Client: The target is RelE, the mRNA-degrading endonuclease of a RelBE toxin-antitoxin system from Roseimicrobium: MHEKSAASYVLEICRSRGRQFSLRDIVSRIHELHPELTEEFPSVWGDLVRRKKVRVCYTGDTLLYEVVMTSHGHHPHHKQH

My starting nanobody is: QVQLVESGGGLVQPGRSLRLSCAASGYTISNYLIAWYRQAPGKQRELVASILGGDFIFYADSVKGRFTISRDNGKNTVYLQMNSLKPEDTAVYYCNVVDLGYWGQGTQVTVSS

Co-folded model of the target and the binder:
């Protein structure tokens, strides 16, 4: 019986990277820790963005994302760290 | 005005090739995750290929070795080169800027003898 979804694993990795993270870093971690999810990753990521579970929070030389906090209303820090 | 325009679809015989284009206007897509999806009649929309940056490329198993995704940032365009087309590739193909949720209108590809 499977108790975790691919989306749950991806979000867990996102949270482990601190407040902000690059998609390149997440893809690298998926390949390292959960290589079985590599084929699913673009679809899973698209779903997380569509469901507003993650969002772009910085658009400088690279894109940075954050996990959307739904229960406490924390706002992303654009330049905090 | 922000738009995605897909083109390059058509009716072709099995074994032939098509190149799809997805041209963006009104914004720059060079740093976004760009995907091609397809939807055949009566089926769910499925991921075909995606590209992130210059070097993170994914293909669905059903198209590996036959399809190539690429981008030309100077033209703000993403391509899908489809070789060795099979009847099962028949679908409407959609371009998607995954991060922003923008979708094109789709372009029909029909592979039939």
């Amino acid at each position: 019986m499977h108790e975790k979804s691919a989306a749950s694993y991806v979000l867990e990795i996102c949270r482990s990277r601190g407040r902000q993270f690059s998609l390149r870093d997440i893809v690298s971690r998926i390949h390292e820790l959960h290589p079985e999810l590599t084929e699913e990753f673009p679809s899973v990521w698209g779903d997380l963005v569509r469901r507003k579970k993650v969002r772009v929070c910085y658009t400088g030389d690279t894109l940075l994302y954050e996990v959307v906090m739904t229960s406490h209303g924390h706002h992303p820090h654009h330049k905090q760290h | 005005q922000v738009q995605l325009v897909e083109s390059g679809g058509g009716l072709v015989q099995p074994g032939r090739s098509l190149r799809l284009s997805c041209a963006a206007s009104g914004y720059t897509i060079s740093n976004y995750l760009i995907a091609w999806y397809r939807q055949a009649p009566g089926k769910q929309r499925e991921l075909v290929a995606s590209i992130l940056g210059g070097d993170f490329i994914f293909y669905a198993d059903s198209v590996k070795g036959r399809f190539t995704i690429s981008r030309d940032n100077g033209k703000n365009t993403v391509y899908l080169q489809m070789n060795s087309l099979k009847p099962e590739d028949t679908a409407v193909y959609y371009c998607n800027v995954v991060d922003l949720g923008y979708w094109g209108q789709g372009t029909q590809v029909t592979v039939s003898s």

Where does it sit?

Consultant: The site spans helical target residues, including L23, R24, V27 and much of T38 to R50, a loop around T59 to L63, and the strand residue Y65. Numbering runs sequentially along each chain, with no antibody scheme. Every structure and outcome here comes from computational prediction rather than measurement.

Client: The nanobody's D55, in CDR2, forms a salt bridge with the target's R24. What does D55Q do?

Consultant: The mutant is predicted to bind more weakly, and it has no reliable pose. Glutamine is longer and neutral, so it probably cannot replace aspartate's short, charged reach toward the arginine.

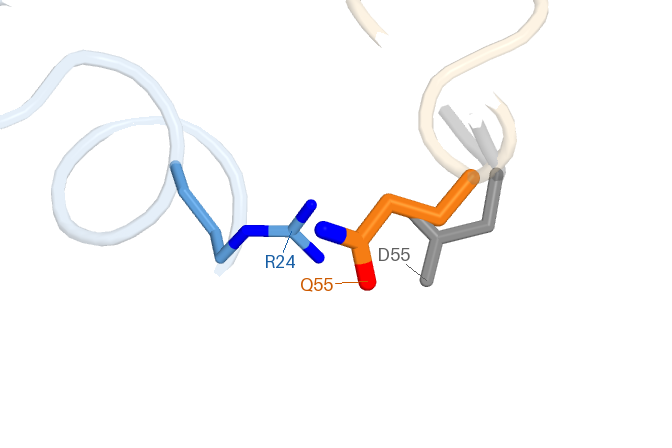
D55Q laid onto the earlier pose near the target's R24, with the old side chain gray, the new one orange and target residues blue. Each close-up shows one of several predicted models, with close polar atoms joined by dashes; the text goes by what most predictions agree on, which may be fewer bonds.

Client: V98 in CDR3 rests against the target's W45. What about V98M?

Consultant: Predicted affinity falls. The placement is too uncertain to read contacts from, but a long, flexible methionine may fit beside the tryptophan less neatly than compact valine.

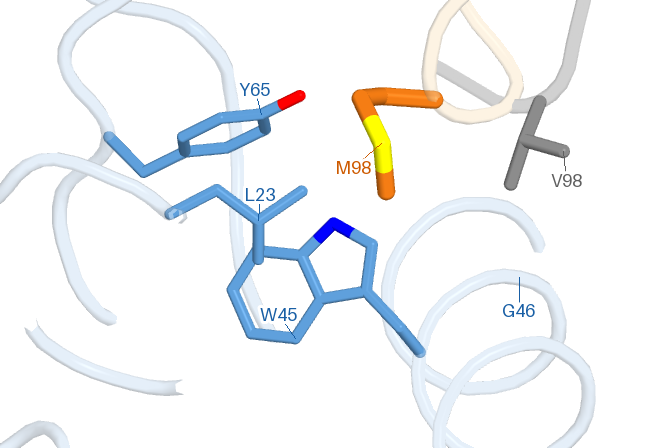
V98M with the target's L23, W45, G46 and Y65.

Client: F58 in CDR2 lies against the target's T38 and E39. How does F58K fare?

Consultant: It is expected to be a weaker binder, with no dependable pose. Lysine might seem a natural partner for E39, but the ring's broad contact with the helix is probably worth more than a positive charge.

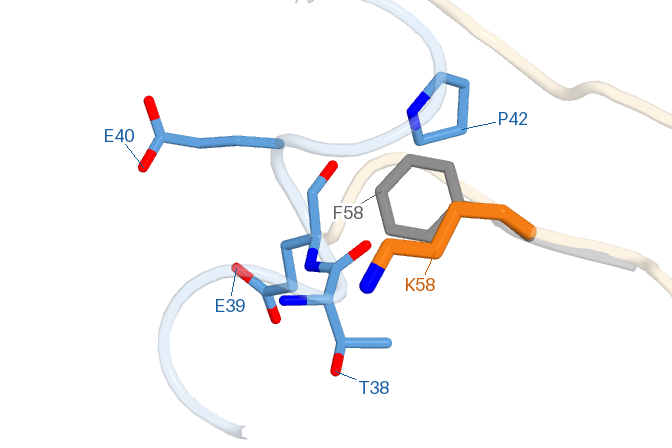
F58K laid onto the earlier pose, with the target's T38, E39, E40 and P42.

Client: And F58Y, against those same residues?

Consultant: Predicted affinity is about unchanged, so the starting sequence remains the working design. Tyrosine still touches the target's T38, though the E39 contact goes, as does the one between the nanobody's F56 and the target's R24. The ring seems sufficient, with no net gain from the hydroxyl.

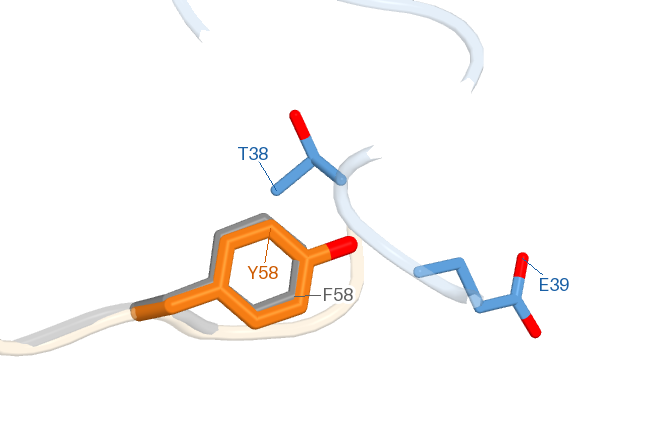
F58Y by the target's T38 and E39, with the old binder laid onto the new pose.

Client: What if F58L puts a leucine beside T38 and E39?

Consultant: That mutant is predicted to bind worse, and its position on the target is unclear. Leucine is hydrophobic too, so the series suggests that a flat aromatic face is what suits this spot.

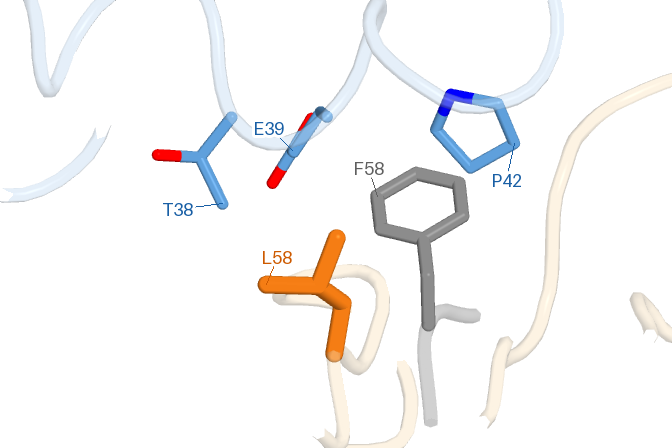
F58L with the target's T38, E39 and P42.

Client: D99 in CDR3 hydrogen-bonds to the target's Y65. What happens with D99F?

Consultant: Predicted affinity drops, and no trustworthy pose emerges. A phenylalanine side chain cannot make that hydrogen bond, and any contact its ring offers apparently fails to compensate.

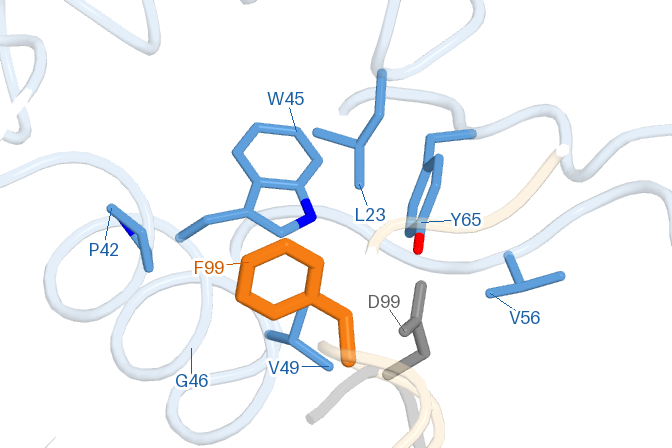
D99F amid the target's L23, W45, V49, V56 and Y65.

Client: N31 in CDR1 touches the target's L63. How about N31Y?

Consultant: It is predicted to bind more weakly. Without a settled pose I can only suggest that tyrosine is too bulky beside this target loop, where the small, polar asparagine fits.

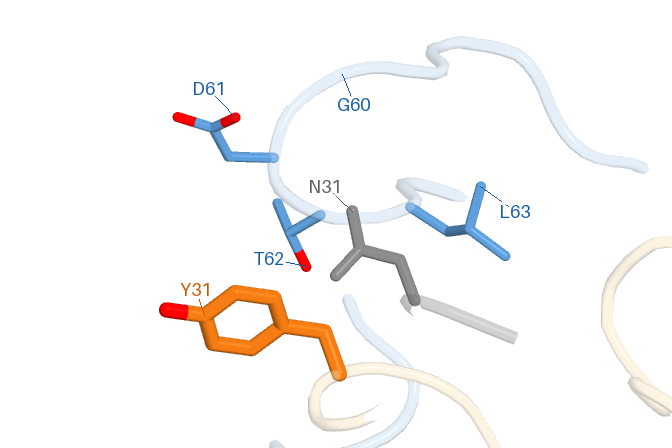
N31Y beside the target's G60, D61, T62 and L63.

Client: Take L33W with F58R. L33 in CDR1 meets the target's L23, and F58 meets T38 and E39.

Consultant: The double mutant is expected to be a weaker binder, and it cannot be placed with confidence. Tryptophan may crowd L23, while arginine gives up the aromatic ring at 58. Either or both could be responsible.

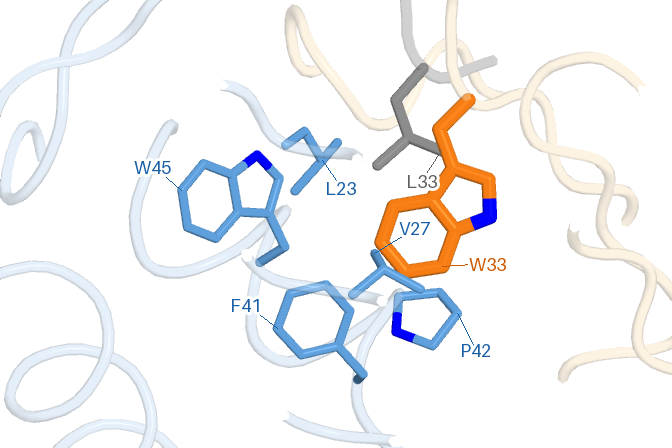
L33W with the target's L23, V27, F41, P42 and W45.

Client: G54 in CDR2 has no consistent contact with the target. What does G54L do?

Consultant: The mutant is predicted to bind more tightly and becomes the working design. Leucine makes no consistent contact either, so the contacts don't explain the gain. Replacing a flexible glycine might steady the loop that carries D55 and F56.

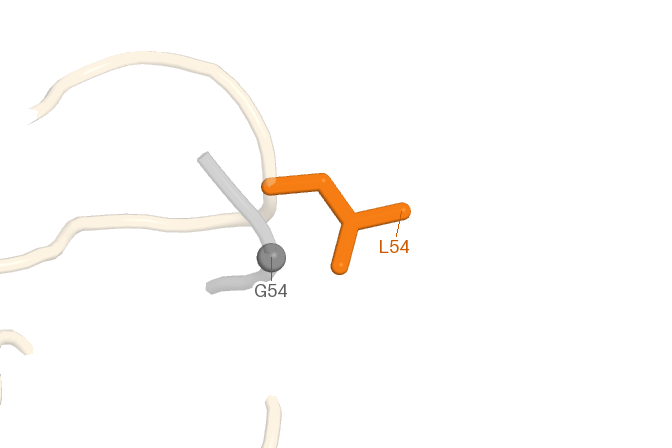
G54L, with no target residue close enough to be drawn.

Client: On that background, D55 still pairs with the target's R24. What about D55E?

Consultant: Predicted affinity falls, and the pose is uncertain. Glutamate keeps the charge but adds a methylene group. Since glutamine is just as long and also loses ground, aspartate's short reach probably matters.

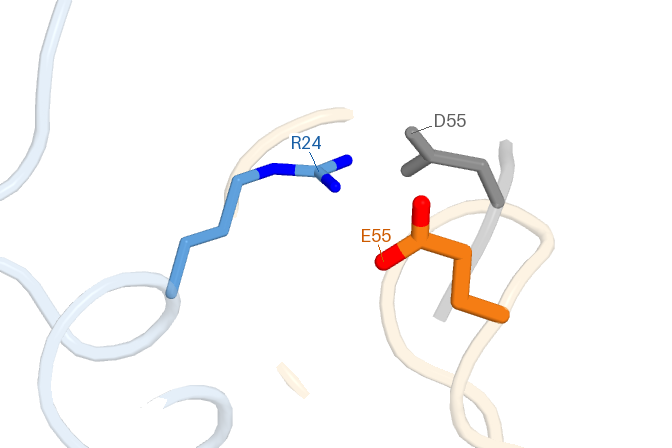
D55E near the target's R24.

Client: Y32 in CDR1 leans on the target's L63. How does Y32A come out?

Consultant: It is predicted to bind worse, with no convincing pose. Alanine may give up the contact with L63 while offering nothing in its place.

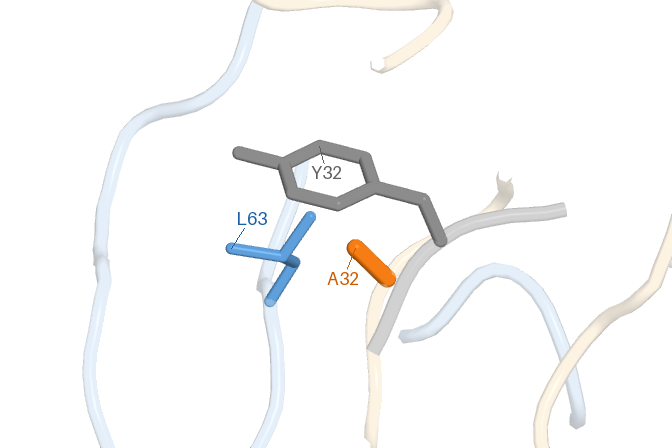
Y32A near the target's L63.

Client: And Y32I, in place of that tyrosine against L63?

Consultant: This mutant is expected to be a weaker binder as well. Isoleucine keeps the L63 contact, but the nanobody shifts. Its L33 trades the target's L23 for W45, its L47 reaches S43, and its F56 reaches I30. Its N31 loses the hydrogen bonds that it makes in the working design to the target's backbone at G60 and D61. Those losses may outweigh the new contacts.

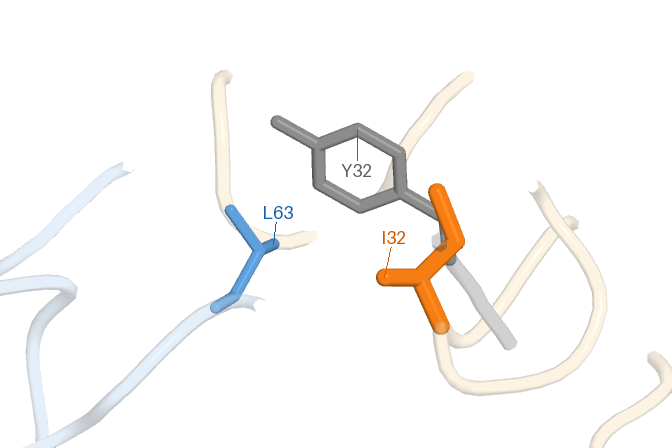
Y32I with the target's L63.

Client: In the working design, V98 touches the target's P42 and W45. What does V98W do?

Consultant: Predicted affinity falls sharply, and no reliable pose remains. Methionine is unfavorable here and the larger tryptophan more so, which suggests little spare room against this helix.

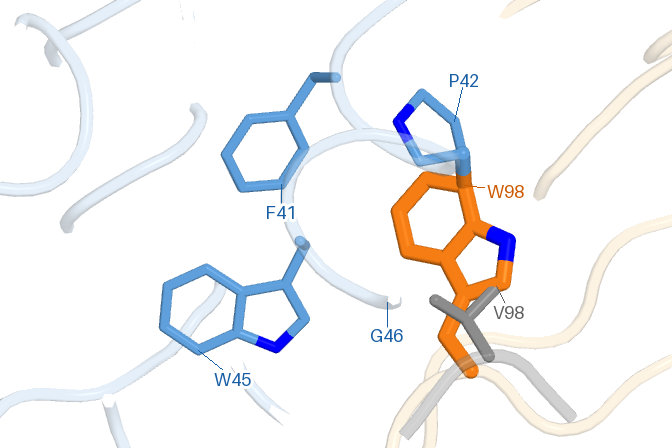
V98W with the target's F41, P42, W45 and G46.

Client: What about Y32G with L33R? Y32 contacts the target's L63, while L33 now sits against L23, F41 and P42.

Consultant: The pair is predicted to bind far more weakly, and its placement is unresolved. Arginine would bring a charge into a hydrophobic patch, and glycine could loosen CDR1. Their separate effects are unknown.

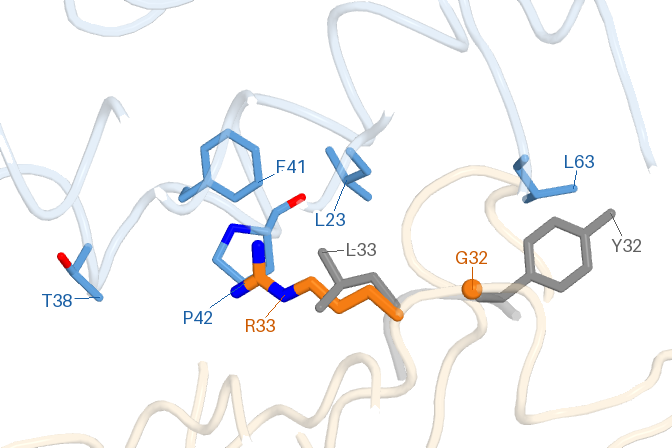
Y32G and L33R laid onto the earlier pose, with the target's L23, T38, F41, P42 and L63.

Client: How does Y32S fare, again replacing the tyrosine at L63?

Consultant: It is expected to be a far stronger binder, and it joins G54L in the working design. Serine has no lasting target contact, but the nanobody's L100 now touches the target's L63, and D99 bonds to the target's Y65 through its backbone instead of its side chain. The nanobody's N31 loses its bond to G60, and its L52 leaves L23. Removing the ring may let CDR3 approach. Alanine is small too and doesn't help, so serine's hydroxyl may matter, though the contacts don't show how.

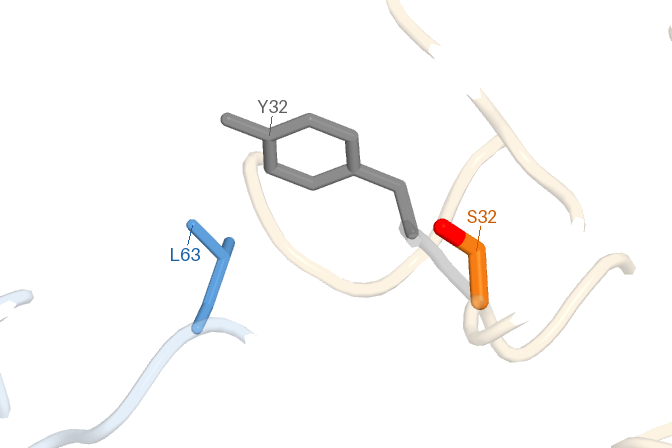
Y32S near the target's L63.

Client: What of L52G with D99E? L52 in CDR2 now lies against the target's R24 and V27, and D99 touches L23 besides its backbone bond to Y65.

Consultant: Predicted affinity rises, and both mutations enter the working design. The pose shifts. G52 only grazes the target's L23 and L63, while E99 lies against V49 and Y65 and hydrogen-bonds to Y65. The nanobody's L54 now touches the target's D61, with a hydrogen bond between their backbones, and its F56 gains L23 but loses S28. Hydrogen bonds from the nanobody's N31 and Y37 to the target's backbone at D61 and S43 disappear. Glycine may let CDR2 settle differently while glutamate extends CDR3's reach, but neither can be credited alone.

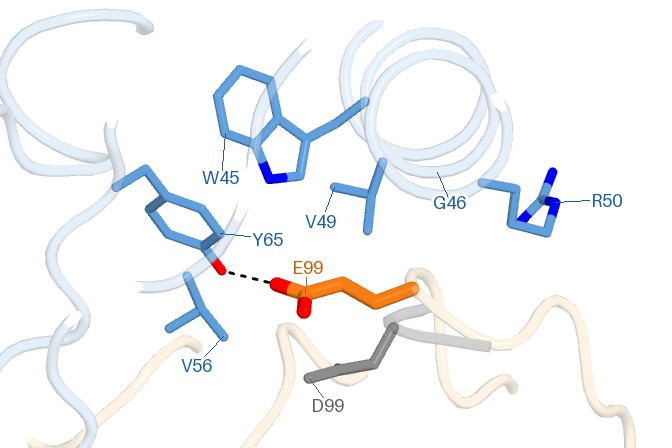
D99E with the target's W45, V49, R50, V56 and Y65, the old binder laid onto the new pose.

Client: Which design is best overall?

Consultant: The one carrying Y32S, L52G, G54L and D99E. It is predicted to bind far better than the starting nanobody, though confidence in its modelled interface is only moderate. Its sequence is: QVQLVESGGGLVQPGRSLRLSCAASGYTISNSLIAWYRQAPGKQRELVASIGGLDFIFYADSVKGRFTISRDNGKNTVYLQMNSLKPEDTAVYYCNVVELGYWGQGTQVTVSS

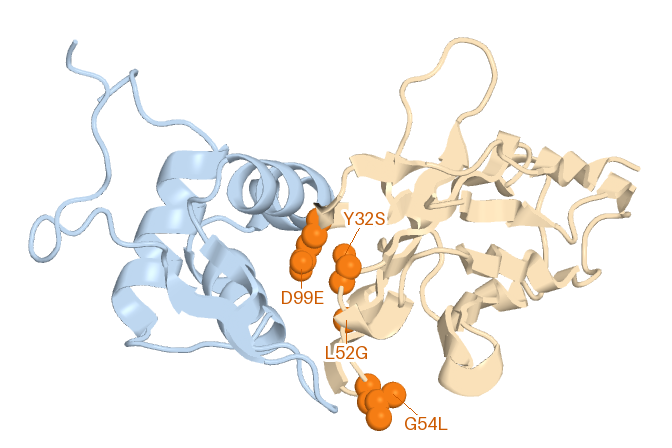
The whole final complex, with the target pale blue, the binder pale orange and side chains that differ from the start as orange spheres.

Client: So what does this target want from a binder?

Consultant: The predictions favor hydrophobic cover for its helices. The nanobody's L33 meets the target's L23, F41 and P42, its F56 meets L23, R24 and V27, and its L47 meets E39 and P42. Position 58 suits an aromatic ring against T38, and position 98 a compact valine by P42, with its backbone bonding to R50.

Around these, they favor polar side chains of the right length. The nanobody's N31 touches the target's T59, and its E99 bonds to Y65. Aspartate is preferred at 55, although in the final model it bonds to the target's T62 and, through its backbone, to R24, without the original salt bridge. Serine at 32 and leucine at 54 each help, perhaps by shaping their loops, while glycine at 52 is supported only together with E99.

They argue against larger residues at 55 and 98, lysine or leucine at 58, tyrosine at 31, phenylalanine at 99, and alanine or isoleucine at 32. Tryptophan or arginine at 33 also looks risky, though each appears only alongside another mutation.